The binder covers a helical face of restriction endonuclease subunit S from Bacillota, where a strip of hydrophobic side chains runs among lysines and an arginine.

Target, possibly a single domain: MRLEEVASISQGIPLNRIRIKKNMDTRKEDVYSFEKESQILVPLNIEEAEQHIPLAEEDMILLNLTSYRAKKILKEDIGKIVPSNYIIIEIRNKNIVNPDYLEWYMDKSQNFARELHKIKQGSTILSIPINEFRKIKLRLPDIQFQRKVGKINELNRKREELYKEKKELIEKLLITMDEGEH

Starting 66-residue minibinder: MAELVRRNREFVARAPFPPEMKRVMNRVLDDHANATDLTPEEYEVNLEQLQVISELMQDVAAKLAQ

Computed backbone of the complex, before any changes:
Amino acid sequence: MRLEEVASISQGIPLNRIRIKKNMDTRKEDVYSFEKESQILVPLNIEEAEQHIPLAEEDMILLNLTSYRAKKILKEDIGKIVPSNYIIIEIRNKNIVNPDYLEWYMDKSQNFARELHKIKQGSTILSIPINEFRKIKLRLPDIQFQRKVGKINELNRKREELYKEKKELIEKLLITMDEGEH
Amino acid sequence: MAELVRRNREFVARAPFPPEMKRVMNRVLDDHANATDLTPEEYEVNLEQLQVISELMQDVAAKLAQ
Repeated sequence: MRLEEVASISQGIPLNRIRIKKNMDTRKEDVYSFEKESQILVPLNIEEAEQHIPLAEEDMILLNLTSYRAKKILKEDIGKIVPSNYIIIEIRNKNIVNPDYLEWYMDKSQNFARELHKIKQGSTILSIPINEFRKIKLRLPDIQFQRKVGKINELNRKREELYKEKKELIEKLLITMDEGEH
Repeated sequence: MAELVRRNREFVARAPFPPEMKRVMNRVLDDHANATDLTPEEYEVNLEQLQVISELMQDVAAKLAQ
């Protein structure tokens, strides 16, 4: 089966296409990134934009066109602008494809990596054709297997987040104690 | 957690997994067994993850035995 049969595939927006006209009301909006935070000005009323501005939604999977890493959108990312260096994958039926499984599969699976390398060999690293991406062959296990792998992956993410919270508490303590000495 | 780890070590030992796969499985089991001083939330997450891992290992072993 091909990726386009189980998911809707689109691309984020080139940020320089977001036009702000003189006298238009604007606001700052977060731009999605795996690693860094940034903001850009957008029209206050998003419907006044000349083009569709793709926003992150829960359970979208984003594939970075430079690193070829894949991550699922989490609650804290909802509403961020998706820039054009990401392919957006939206699962059509979660009873056929599990989102946490597909995130893992696109990010870590050797089978997917091999399919992606075939596309890269046929083009420059900067210009992967989205139509070839849509046609990538998927060999997915049954949905119950997917759900188990997906659950393990979700819980692994939660383990990492809980550890991160512990680190942040120590950092806060140090900041508080240092400020008290000054 | 101790009983679940023990049962899974026994299962991994007798199951038809390739040696490299057994090494990874045993390292994961060791990690879960050696996790101490967990908050209740951390313990619940780790326990649930190990339960699902156990189920998946059984599924894989069944497929390898076919």

All structures and outcomes here are computed, not measured. The binder docks mainly through its third helix, where the substitutions sit unless I say otherwise. Each variant is built on and compared with the working design, meaning the best one so far.

Binder Glu42, which touches target Leu162 and forms a salt bridge with Lys166, goes to Asp. With this substitution, binding is predicted to weaken. No reliable pose emerges, but the shorter side chain probably reaches those partners less well.

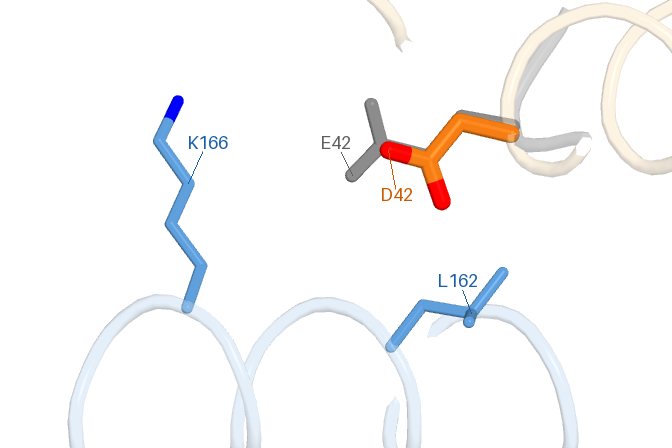
Glu42 to Asp, with the old side chain gray, the new one orange, and target Leu162 and Lys166 blue. The close-ups each come from a single predicted structure, whose polar contacts are dashed; the description keeps to bonds found in a majority of the models.

Val45 to Thr and Leu56 to Phe are examined together. The valine rests on target Leu155, Lys158 and Arg159, the leucine on Phe145, Val149 and Ile152. Predicted binding is essentially unaffected, and neither is kept. Thr45 retains only Lys158, while Phe56 keeps the leucine's partners, suggesting room for a ring there.

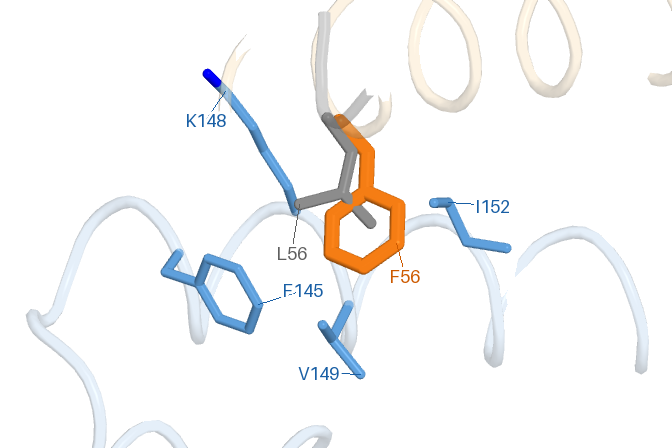
Leu56 to Phe beside target Phe145, Lys148, Val149 and Ile152.

Glu48 to Tyr and Val52 to Arg replace an acid that pairs with target Lys151 and touches Leu155, and a valine nestled among Lys148, Lys151 and Ile152. The modelled variant engages far less strongly than the working design. Its placement is uncertain; losing an acid and adding an arginine among lysines may both hurt.

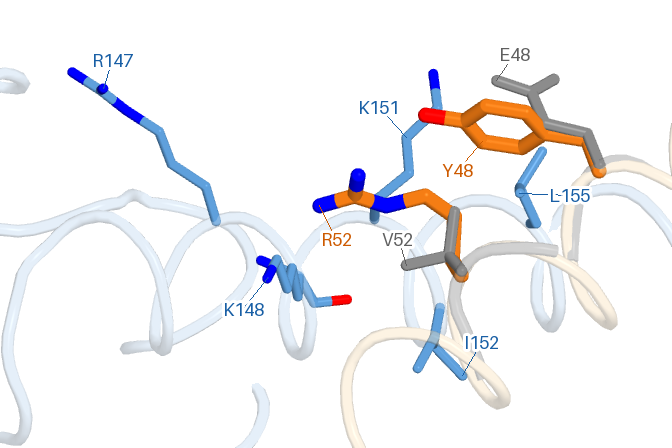
Val52 to Arg and Glu48 to Tyr, overlaid on the earlier pose near target Lys148, Lys151, Ile152 and Leu155.

Try Glu55 to Lys, where the glutamate lies against target Lys148, and computed binding drops sharply. There is no dependable pose to inspect, but repulsion from this basic face is the likely cause.

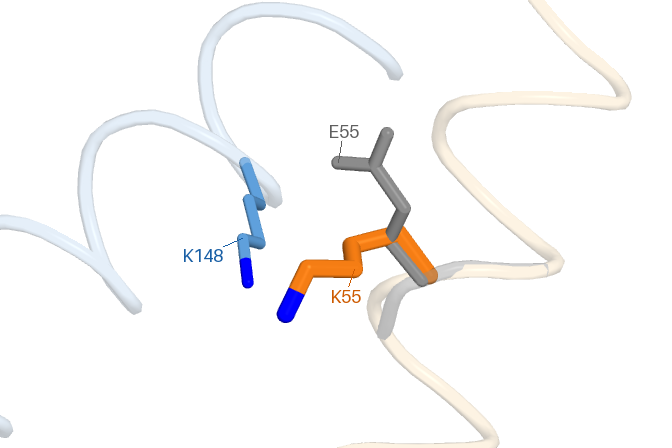
Glu55 to Lys, overlaid on the earlier pose near target Lys148.

Val45 to Glu alters the contact with target Leu155, Lys158 and Arg159, while Asn46 to Tyr replaces a hydrogen-bond partner of Arg159. If both are introduced, binding is expected to weaken greatly. The docking is unresolved, though a partly buried charge or a crowded ring could be responsible.

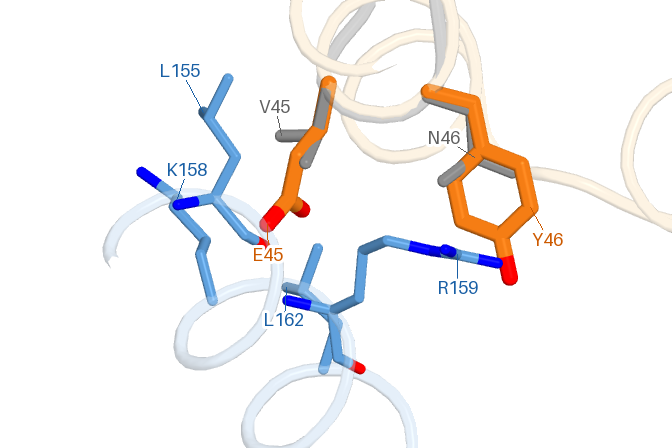
Val45 to Glu and Asn46 to Tyr, overlaid on the earlier pose near target Leu155, Lys158, Arg159 and Leu162.

Here Val45 to Leu comes with Glu48 to Trp. Both original residues touch target Leu155, and the glutamate also pairs with Lys151. Predicted binding is diminished, with no trustworthy pose. Extra bulk and the missing acid are both plausible causes.

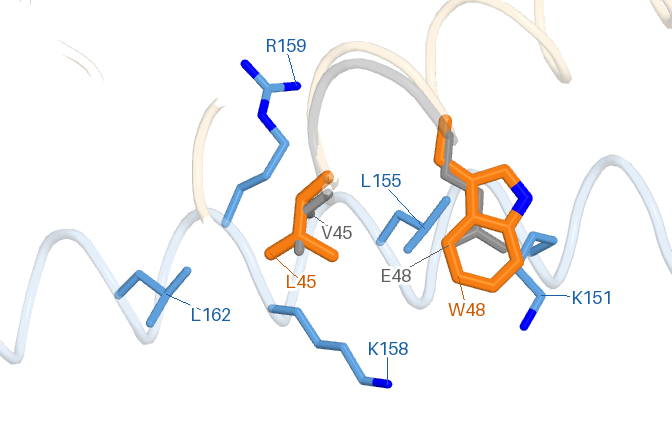
Val45 to Leu and Glu48 to Trp near target Lys151, Leu155, Lys158 and Arg159.

Asp31 to Pro changes a second-helix residue paired with target Arg159, and Leu56 to Ala changes the one on Phe145, Val149 and Ile152. This variant is modelled to engage less strongly. Pro31 has no stable contact and Ala56 only grazes the target. New contacts from binder Asp37, Asp59 and Val60 apparently cannot compensate.

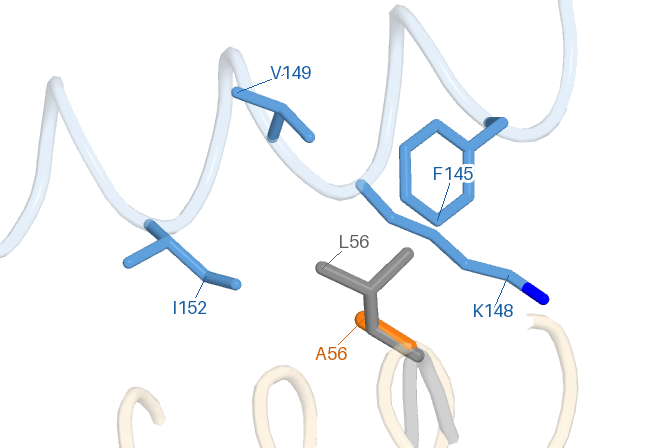
Leu56 to Ala beside target Phe145, Lys148, Val149 and Ile152.

Binder Gln49 lies on target Ile152 and Leu155, hydrogen bonding to the Ile152 backbone and to Arg159. Try Gln49 to Leu, and computed binding rises. Leu49 sits against Ile152, Leu155 and Arg159, while binder Asn46 loses its hydrogen bond to Arg159. A nonpolar side chain seems to suit this greasy patch well enough to outweigh the lost hydrogen bonds. Leu49 joins the working design.

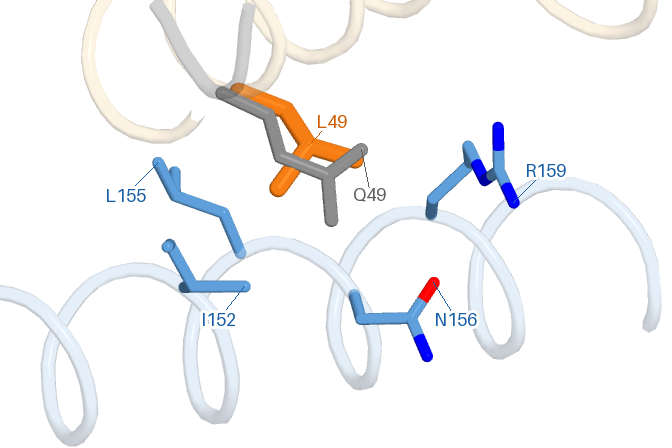
Gln49 to Leu beside target Ile152, Leu155, Asn156 and Arg159.

Glu42 to Asp, at target Leu162 and Lys166, is combined with Ile53 to Leu, at Ile152. With both introduced, binding is predicted to weaken. Leu53 still touches Ile152, and Asp42 keeps the salt bridge but loses its packing. Since Asp42 also hurt alone, charge is probably not all that matters there.

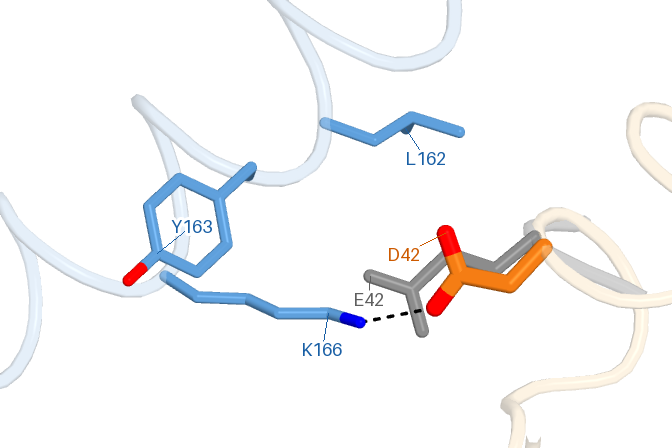
Glu42 to Asp beside target Leu162, Tyr163 and Lys166.

Consider Glu41 to Gly with Glu48 to Met. These acids pair with target Lys158 and Lys151 and touch Leu162 and Leu155, respectively. Modelled binding is diminished. Met48 still meets Leu155 and Gly41 just brushes Leu162, but both salt bridges are gone. That may explain it, and glycine could also loosen the helix.

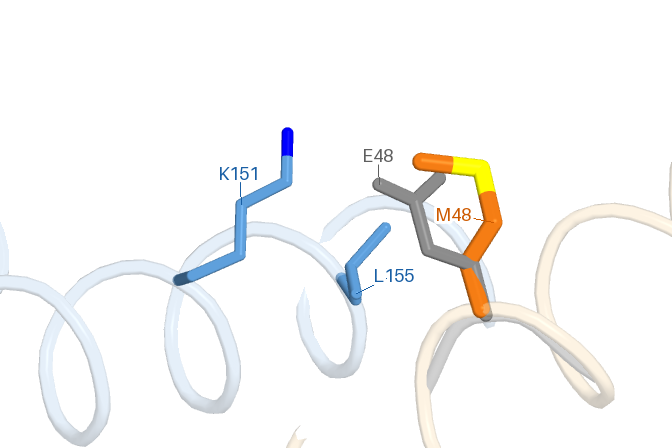
Glu48 to Met beside target Lys151 and Leu155.

Asp59 to Leu replaces a salt-bridge partner of target Lys148. The variant is predicted to engage about as strongly as the working design and is not kept. Leu59 touches target Gln144, while binder Glu55 takes over the bridge to Lys148, perhaps cushioning the change.

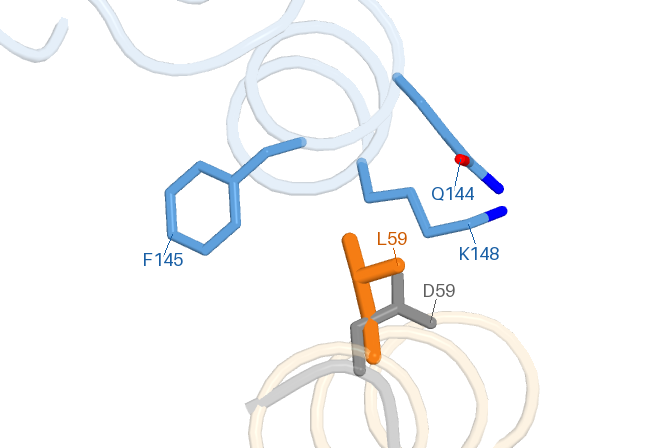
Asp59 to Leu beside target Gln144, Phe145 and Lys148.

Leu38 to Val affects a loop residue with no lasting target contact, and Leu49 to Pro affects the one on target Ile152, Leu155 and Arg159. Try both, and computed binding drops steeply. No convincing complex forms, most likely because proline disrupts the main binding helix.

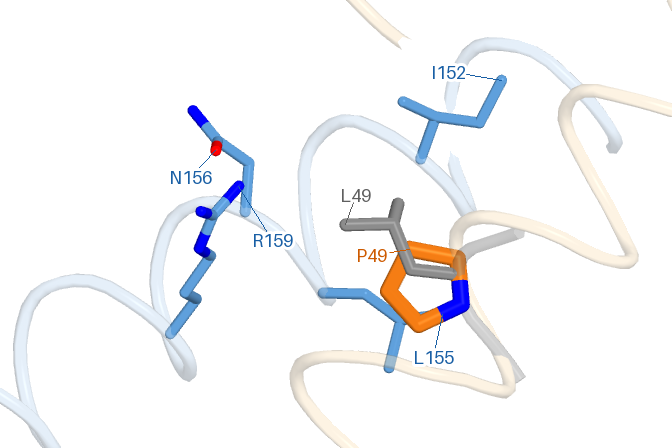
Leu49 to Pro beside target Ile152, Leu155, Asn156 and Arg159.

Glu48 to Tyr now accompanies Val52 to Trp, changing the partner of target Lys151 and the valine among Lys148, Lys151 and Ile152. If both go in, binding is expected to weaken greatly. The pose is unreliable, but tryptophan may be too large for this spot, and the acid is lost again.

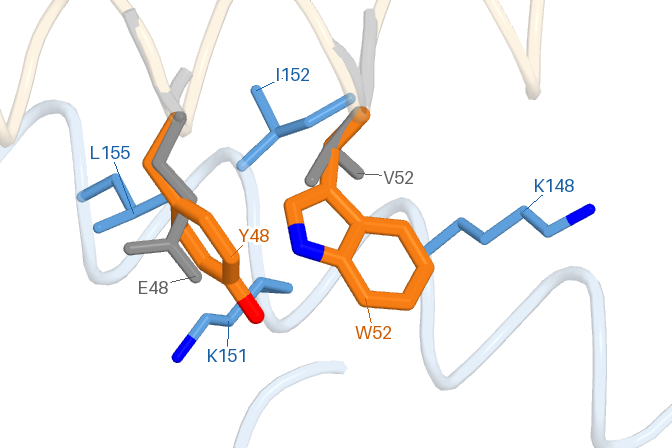
Val52 to Trp and Glu48 to Tyr, overlaid on the earlier pose near target Lys148, Lys151, Ile152 and Leu155.

Here Glu42 to Tyr is examined with Lys63 to His. The glutamate touches target Leu162 and pairs with Lys166, and the lysine pairs with Asp142. Predicted binding is greatly diminished. Without a settled pose, I can only suspect the loss of salt bridges at both ends of the interface.

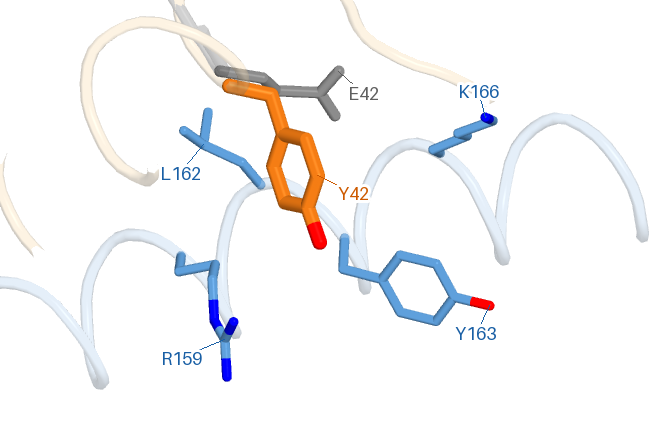
Glu42 to Tyr beside target Arg159, Leu162, Tyr163 and Lys166.

His32 to Phe, at a second-helix position that grazes target Arg159, comes with Glu42 to Leu, at Leu162 and Lys166. The modelled variant engages more strongly, and both substitutions are carried forward. Phe32 still only grazes Arg159, whereas Leu42 trades the salt bridge for packing against Arg159, Leu162 and Tyr163. In the binder's loop, Asp37 picks up target Lys166 and Leu38 meets Tyr163. Better hydrophobic coverage is a reasonable explanation, although neither substitution is tested alone.

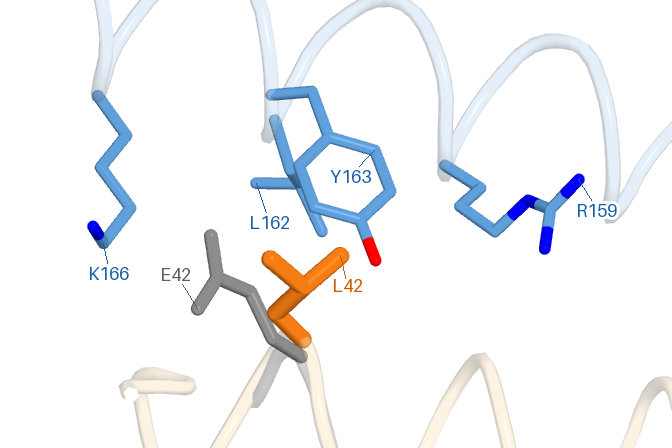
Glu42 to Leu beside target Arg159, Leu162, Tyr163 and Lys166.

Binder Arg9, in the first helix, has no stable target contact, and Asn46 now only brushes target Arg159 and Tyr163. Try Arg9 to Tyr with Asn46 to Ser, and computed binding rises, so both are kept. Tyr9 makes no lasting contact, but Ser46 hydrogen bonds to Arg159. Binder Phe32 settles against that arginine, Leu49 exchanges it for Asn156, and Asp37 loses its salt bridge to Lys166. The smaller serine may accommodate Arg159 better, though Tyr9 could contribute indirectly.

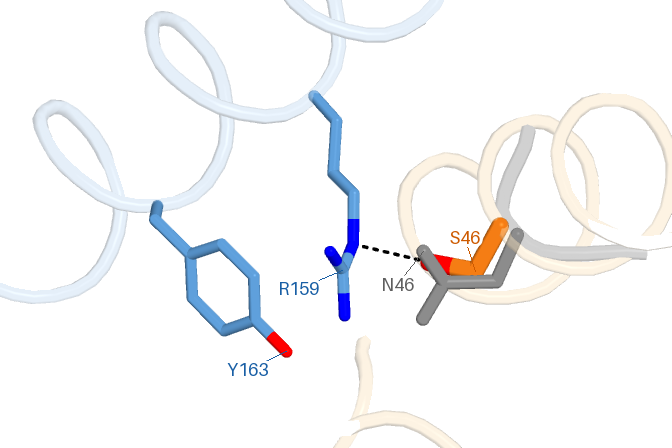
Asn46 to Ser beside target Arg159 and Tyr163.

Leu42 to Tyr changes the residue on target Arg159, Leu162 and Tyr163, and Glu48 to Asp changes the one on Lys151 and Leu155. With both introduced, binding is predicted to weaken greatly. Tyr42 keeps the leucine's partners and adds a hydrogen bond to Arg159, while Asp48 touches Leu155 but no longer pairs with Lys151. That lost bridge is a suspect, though the contacts hardly explain so large a fall.

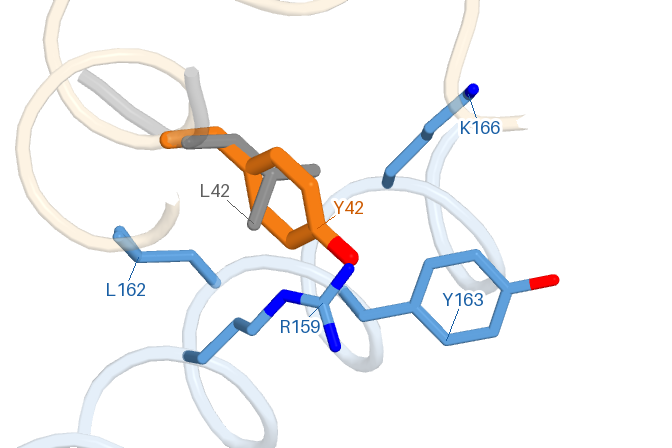
Leu42 to Tyr beside target Arg159, Leu162, Tyr163 and Lys166.

The best design overall carries Arg9 to Tyr, His32 to Phe, Glu42 to Leu, Asn46 to Ser and Gln49 to Leu. Its interface is confidently modelled, and its predicted binding is far better than the starting design's.

Final sequence: MAELVRRNYEFVARAPFPPEMKRVMNRVLDDFANATDLTPELYEVSLELLQVISELMQDVAAKLAQ

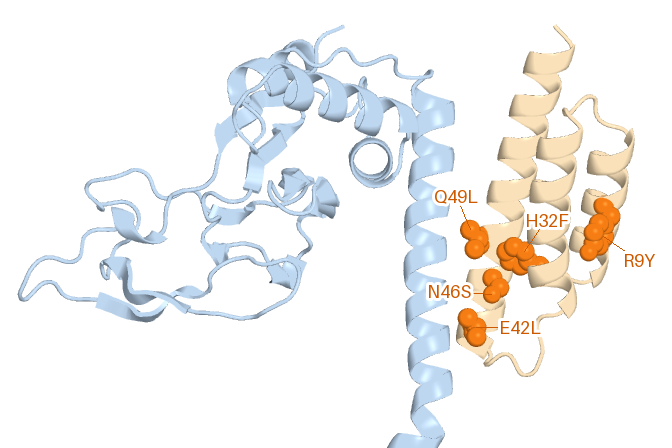
The final complex, with the target pale blue, the binder pale orange and the substituted side chains as orange spheres.

For this target, the predictions favor a helix that lays aliphatic side chains along the hydrophobic strip. Binder Leu42 covers target Leu162 and Tyr163, Leu49 covers Ile152 and Leu155, and Leu56 reaches Phe145, with Val45, Val52 and Ile53 filling in between. Of the retained substitutions, only Leu49 is shown to help by itself.

Around that strip, they favor binder Asp31, Phe32 and a small hydrogen-bonding Ser46 at target Arg159, a full-length glutamate at binder position 48 for Lys151, and binder Lys63 opposite Asp142. Every variant replacing Glu48 fares worse, although each has a second substitution, whereas the acid at 59 appears dispensable. The predictions argue against lysine at binder position 55 and aspartate at 42. With the caution due to paired substitutions, they also argue against bulky residues at 52, tyrosine at 42, alanine at 56, and proline or glycine at helical contact positions.